Designing an antibody against a DUF4351 protein

A methionine near the end of a helix offers a flexible, nonpolar side chain among acidic and polar neighbours. It belongs to the target, a DUF4351 domain-containing protein from Candidatus Scybalocola faecigallinarum.

Target sequence: MLLELMLKDERQEGLLAGRREDIFQLLEMCGEIPEDIRSKINAQTDENVLKKWHIAAAKASSVDEFRDHMQ

Starting antibody Fv: VH: QVQLVQSGAEVKKPGASVKVSCETSGYSYDIYEISWVRQAPGHGLEWMGWIHIVIGISNYAQKLQGRVTMTTDTSTSTAYMELRSLRSDDTAVYYCARMPHYPHDNDYWGQGTLVTVSS VL: DIQMTQSPSSVSASVGDRVTITCRASQGIGKNFAWFQHKPGKAPKLLIYATKNLKSGVPSRFSGSGSGTDFTLTISSLQPEDFATYYCQQYYNKKFTFGQGTRLEIK

Co-folded model of the target and the binder:
């Protein structure tokens, strides 16, 4: 049971890390990612919010445009 | 070591299409997008667009919108650029490249593909 | 689209000279800016990224400065291998626009 919980936690963190990396790669096409945005993405643990931010990062033409869609 | 290897030179007539391939050779964890850049004789470098290798989302230069399509085949690690409705001023060397952008300082370039459009 | 305008279009210079090339963006781009060197028969290569950071292996005689809309490449003491065409590039808006180029020739 403890090992299964640890493996489940590792899978969840891996999924979230992958989604964050996708967002970062898209935003890097806009240049430098501001620290406040990077921190918010790294702190986000809701997979559905990260999915929405992934779509927003894909559509945005700039980091400022992405920021507007984060809320 | 990473190499971007492009398909060979092509000769086309006006109105035709061309599809240039770009295969990643070697191991690279930091190539997430491929840009296409061309240079016509006597002219400067012109960025045409990029495609994200995994997601498949693309962004094209405004003047080429509607004439260019960029695609990927992840099973062969190959990116493609198709340019349609060719004109004589599309004669150029076409490069695939991984562009430098913050925070990445590595650029990778293919060897170039000469596309000649003549009647 | 953001336009990148280089000046001058060409420079004639001698080995040992100091050369300055400028580039202006049509809107603010922060520091999302690079310089490339391009020699005939070779692929372009990165010199400077993020305005002032030298890519590994680029000689220290190359330097970059600027921010916002105005950017400068300086070669402090020109060497024979530096005769090439130089391109500025912006990467602020998911489009990687090049300037028209500056050709650096032997005087």

Numbering is sequential along each chain. Initially, light-chain Lys94 and Phe96 rest against that methionine, target Met29, while heavy-chain Tyr32 and Ile55 meet target Gln25 and His54, respectively. All structures and binding changes here are computed, not measured. Each candidate is built from the current lead, which at first is the starting design.

Should light-chain K94S be considered a downgrade from the current lead?

Result: Yes, a predicted downgrade. The lysine lies against target Met29 and Cys30 and hydrogen-bonds to the backbone of target Ala57, Ala58 and Ala60. Serine is probably too short to span these sites, though the candidate cannot be placed reliably.

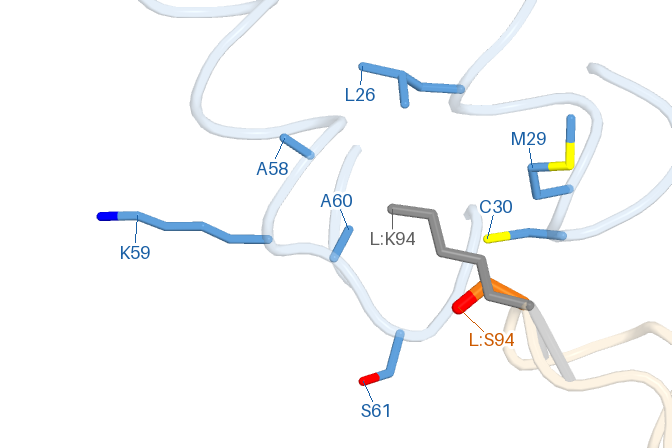
Light-chain K94S, with the old side chain gray, the new one orange, and target residues including Met29 and Ala60 blue. Only one of the repeated predictions is pictured each time, with dashes for its possible hydrogen bonds; the text counts only contacts that most of the models share.

If light-chain K94L were the only difference, would binding remain the same?

Result: No, predicted binding falls sharply, and no dependable structure emerges. Leucine is hydrophobic like lysine's stem but lacks its charged tip, which probably suits the backbone carbonyls where a target helix ends.

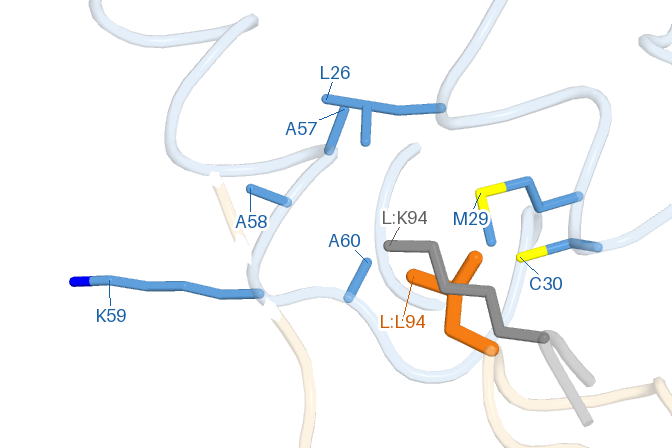
Light-chain K94L beside target Met29, Cys30 and Ala57.

Is heavy-chain I31A expected to keep, gain or lose binding?

Result: It is expected to gain binding and becomes the current lead. The isoleucine, in CDR-H1, has no stable contact, and alanine only grazes target Gln25. Heavy-chain His52 now meets target Leu26, while light-chain Lys94 loses its bond to target Ala58. Trimming unused bulk may let the antibody settle differently.

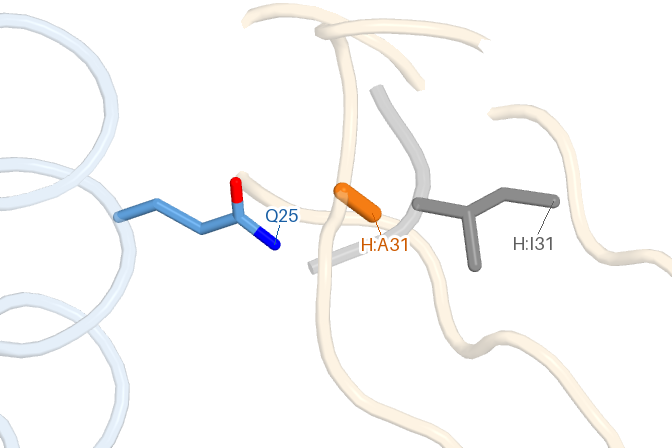
Heavy-chain I31A near target Gln25, with the old binder laid onto the new pose.

True or false: heavy-chain E33I + light-chain F33L binds less tightly than the current lead.

Result: False; it is predicted to bind more tightly, and both replacements carry forward. The heavy-chain glutamate sits near the likewise negative target Asp22, whereas isoleucine nestles against target Met29. Neither light-chain side chain holds a contact. Trading repulsion for nonpolar packing is a plausible cause, but neither replacement is tested alone.

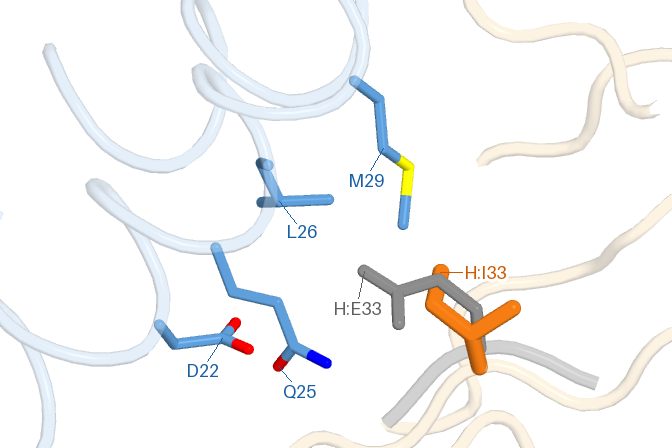
Heavy-chain E33I with target Asp22, Leu26 and Met29.

Is heavy-chain I33F harmful or helpful to the complex?

Result: Harmful, by prediction. Phenylalanine keeps the contact with target Met29 and adds target Leu26, but light-chain Lys94 loses its backbone hydrogen bond to that methionine. The larger ring may push the backbones out of alignment.

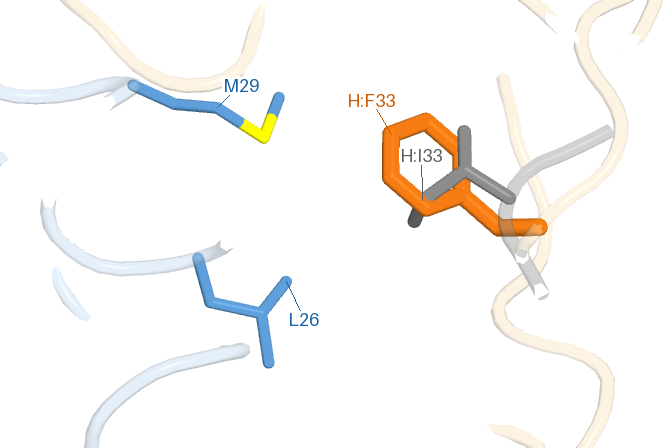
Heavy-chain I33F with target Leu26 and Met29.

Does heavy-chain H101N count as a downgrade?

Result: No, it is modelled as a lateral move, and the current lead stays. The CDR-H3 histidine touches target Glu21 and Gln25, while asparagine reaches only the glutamine. The glutamate contact therefore seems dispensable.

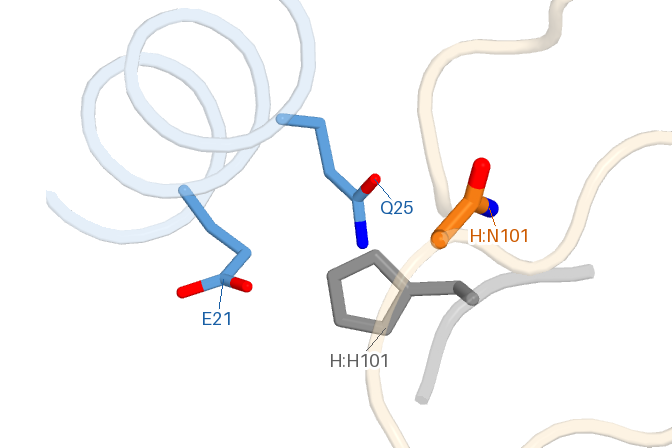
Heavy-chain H101N with target Glu21 and Gln25.

With light-chain F96V as the only change, would binding stay the same?

Result: No, it is predicted to decrease. The CDR-L3 phenylalanine leans on target Met29, while valine makes no lasting contact. Both are hydrophobic, so reach appears to matter.

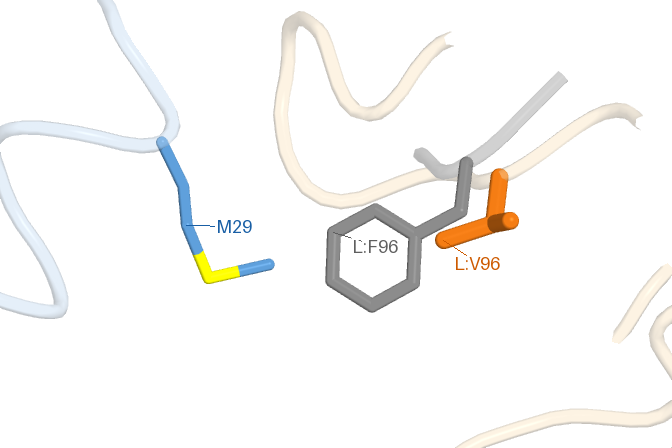
Light-chain F96V beside target Met29.

Should we expect heavy-chain Y32R + light-chain K94T to keep, gain or lose binding?

Result: A large loss is expected. Arginine forms a salt bridge with target Asp22, which the tyrosine only brushes, and heavy-chain His101 replaces heavy-chain His52 in hydrogen-bonding to that aspartate. Threonine merely skims the lysine's site, giving up backbone bonds to target Met29, Ala57 and Ala60. That loss probably outweighs the salt bridge, though the effects are not separated.

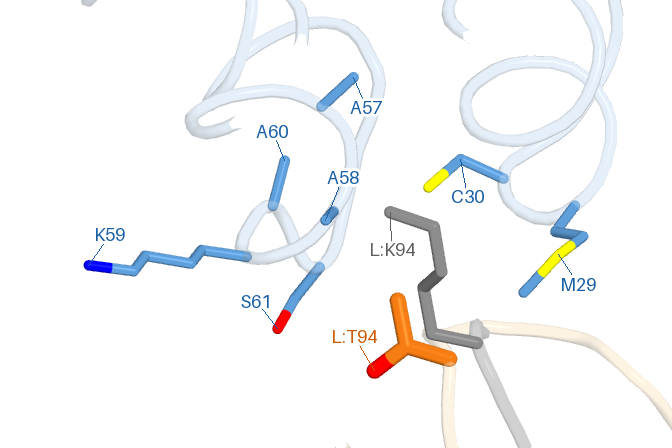
Light-chain K94T with target Met29, Ala57 and Ala60.

True or false: light-chain N32W + Y92K weakens binding.

Result: True, predicted binding is far weaker. In the current lead, the CDR-L1 asparagine hydrogen-bonds to the backbone of target Glu28, and the CDR-L3 tyrosine covers target Cys30 and Gly31. The candidate's placement is uncertain, and either replacement could be responsible.

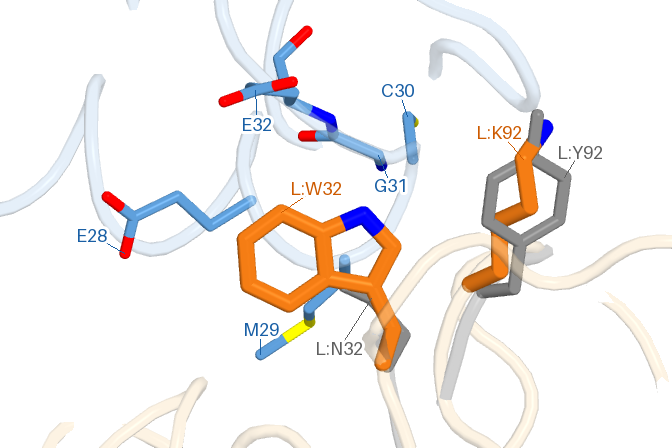
Light-chain N32W + Y92K laid onto the earlier design's pose, near target Glu28, Cys30 and Gly31.

Does heavy-chain H101K + light-chain Y91L help or harm the complex?

Result: It harms the modelled complex. Lysine has only a faint version of the histidine's contact with target Glu21 and Gln25. The tyrosine grazes target Glu28 and Met29, and leucine only the latter. Heavy-chain Met99 gains contact with target Met29, but light-chain Lys94 loses its backbone bond there. Neither replacement can be singled out.

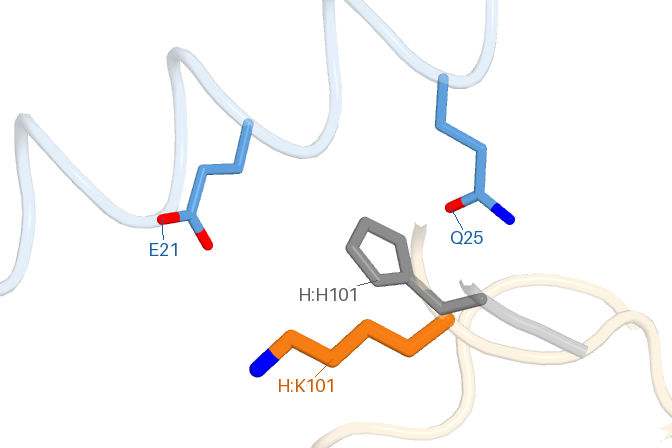
Heavy-chain H101K with target Glu21 and Gln25.

Is heavy-chain A31Y + light-chain K94L a downgrade?

Result: Yes, a large predicted one, with no trustworthy structure. The alanine only brushes target Asp22 and Gln25, whereas the lysine supplies backbone bonds and packing against target Leu26, Met29 and Cys30. Light-chain K94L alone is very damaging in the starting design, so it may suffice here.

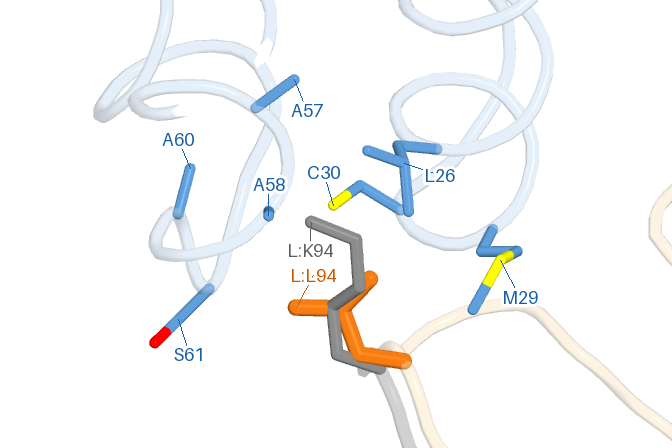
Light-chain K94L with target Leu26, Met29 and Ala60.

If heavy-chain I33F + light-chain Y91H were the only differences, would binding hold steady?

Result: No, computed binding decreases. Phenylalanine again adds target Leu26, histidine drops the tyrosine's slight contact with target Glu28, and heavy-chain Ile55 parts from target Ile55. Since heavy-chain I33F is unfavorable alone, the histidine's share is unclear.

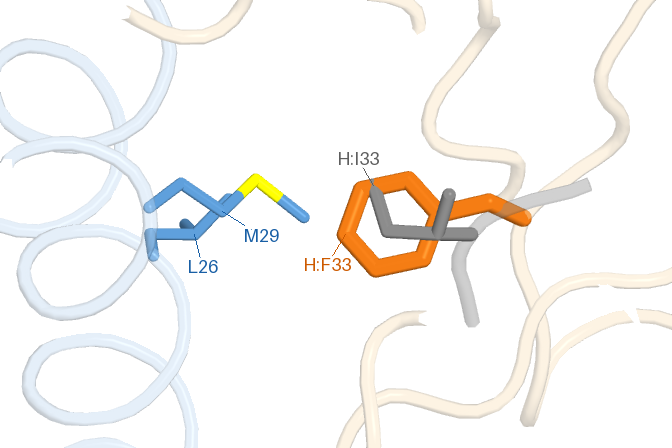
Heavy-chain I33F beside target Leu26 and Met29.

Is light-chain K94V + F96G likely to keep, gain or lose binding?

Result: It is predicted to lose a great deal, and its position is unresolved. Valine lacks lysine's hydrogen-bonding tip, and glycine removes the ring that meets target Met29. Both losses probably contribute.

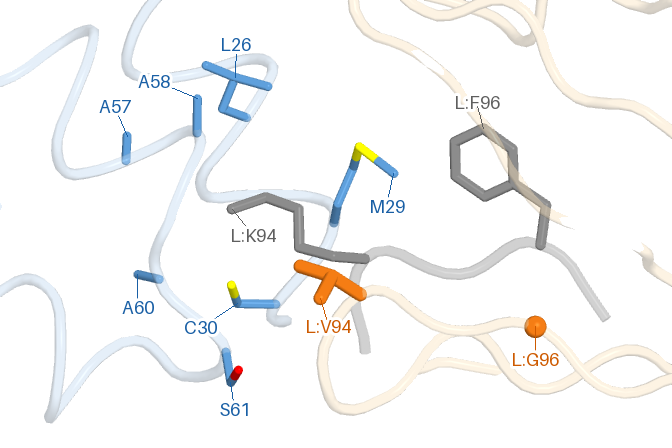
Light-chain K94V + F96G with target Met29, Ala57 and Ala60.

True or false: light-chain Y92L binds less tightly than the current lead.

Result: True, far less tightly in the prediction. Tyrosine lies against target Cys30 and Gly31, whereas leucine only skims these and target Met29. Heavy-chain His52 also loses its hydrogen bond to target Asp22. A flat ring plausibly fits best over the backbone that glycine leaves exposed.

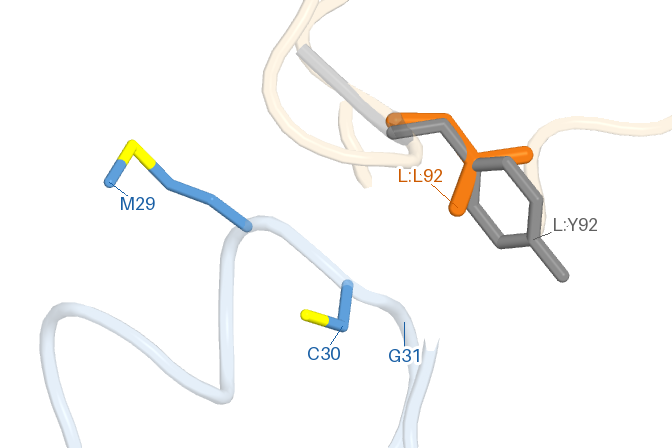
Light-chain Y92L with target Met29, Cys30 and Gly31.

Is light-chain Y91L by itself harmful or helpful?

Result: It is predicted to be very harmful. Both side chains make only glancing contact around target Met29, which explains little. Elsewhere, light-chain Asn32 loses its bond to target Glu28, light-chain Lys94 leaves target Leu26, and heavy-chain Ile55 leaves target Ile55. The tyrosine may brace the binding loops. The contacts do not explain why the loss is milder alongside heavy-chain H101K.

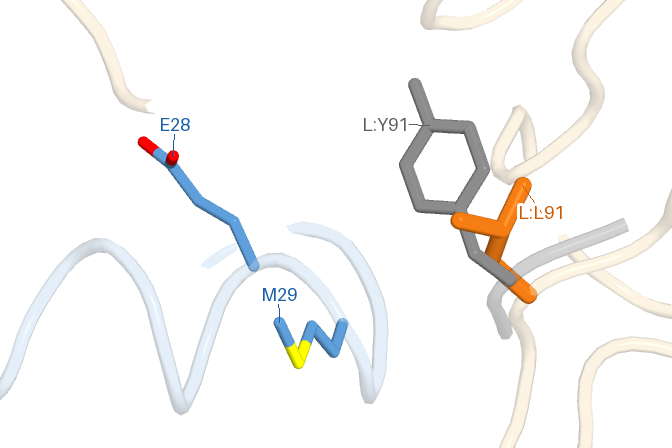
Light-chain Y91L with target Glu28 and Met29.

Should heavy-chain I55L be regarded as a downgrade?

Result: No, it is a predicted upgrade and becomes the current lead. Both side chains sit against target His54 and Ile55, but their CDR-H2 neighbour, heavy-chain Ile57, now reaches target Ile55 too. Leucine branches farther from the backbone, which may let the loop fit more closely.

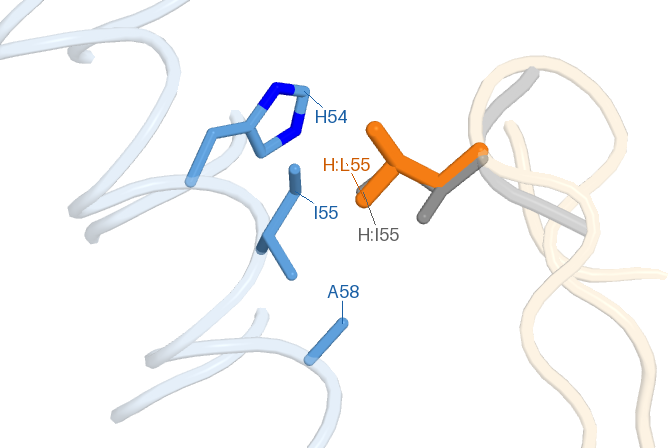
Heavy-chain I55L with target His54, Ile55 and Ala58.

Would light-chain N32I + Y91K leave binding unchanged?

Result: No, modelled binding decreases. Isoleucine trades asparagine's bond to the backbone of target Glu28 for packing against target Met29. Lysine keeps only the methionine among the tyrosine's faint contacts. Heavy-chain Trp50 leaves target Met29, whose backbone bond passes from light-chain Lys94 to light-chain Asn93. New contacts with target Asp22 and Ala58 apparently do not compensate, and either replacement could be at fault.

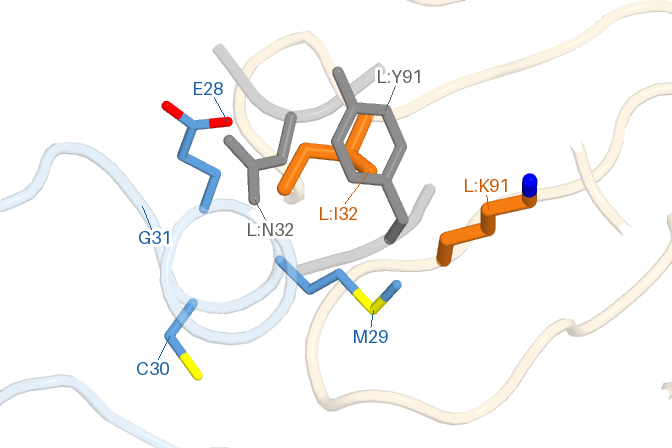
Light-chain N32I + Y91K with target Glu28, Met29 and Cys30.

Is light-chain K94E expected to keep, gain or lose binding?

Result: It is expected to lose heavily, and no reliable complex emerges. Glutamate's carboxylate cannot donate lysine's hydrogen bonds to the backbone of target Ala57 and Ala60, and is probably repelled by the carbonyl oxygens there.

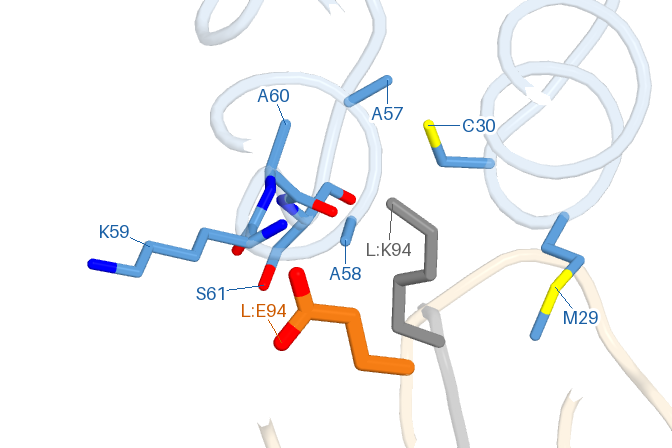
Light-chain K94E laid onto the earlier design's pose, near target Met29, Ala57 and Ala60.

The best design carries heavy-chain I31A + E33I + I55L and light-chain F33L. It is predicted to bind far better than the start, with a confidently modelled interface.

Final sequence: VH: QVQLVQSGAEVKKPGASVKVSCETSGYSYDAYIISWVRQAPGHGLEWMGWIHIVLGISNYAQKLQGRVTMTTDTSTSTAYMELRSLRSDDTAVYYCARMPHYPHDNDYWGQGTLVTVSS VL: DIQMTQSPSSVSASVGDRVTITCRASQGIGKNLAWFQHKPGKAPKLLIYATKNLKSGVPSRFSGSGSGTDFTLTISSLQPEDFATYYCQQYYNKKFTFGQGTRLEIK

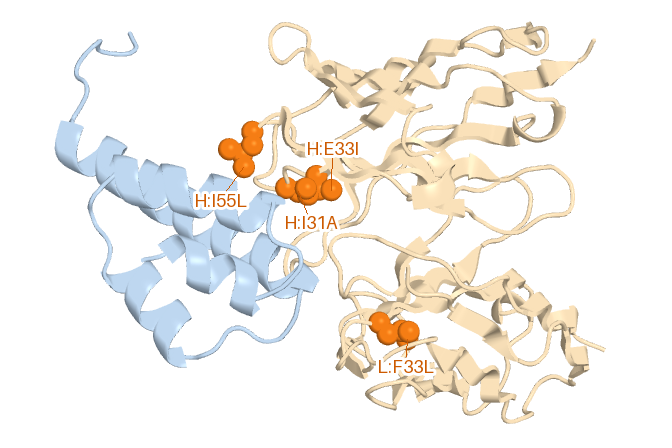
The final complex, with the target pale blue, the binder pale orange and the replaced side chains as orange spheres.

The predictions favor a binder that surrounds target Met29 and hydrogen-bonds to the nearby backbone. Light-chain Lys94 is central, with a long stem for packing and a positive tip for the helix end; every candidate replacing it fares worse. The light chain also does best with aromatic Phe96 against the methionine, Tyr92 over target Cys30 and Gly31, Tyr91 as a probable brace, and polar Asn32 at the backbone of target Glu28.

On the heavy chain, the predictions favor a small residue at position 31, a medium nonpolar one at 33, and leucine at 55. Heavy-chain Leu55 and Ile57 cover the helix around target Ile55. Heavy-chain Trp50 meets target Met29, while heavy-chain His52 and Tyr102 hydrogen-bond to target Asp22 and Gln25, respectively, though these three positions are never varied. The predictions argue against a large ring, and probably a negative charge, at heavy-chain position 33, against shrinking the CDR-L3 aromatics, and against gaining side-chain contacts at the cost of hydrogen bonds to the target's backbone.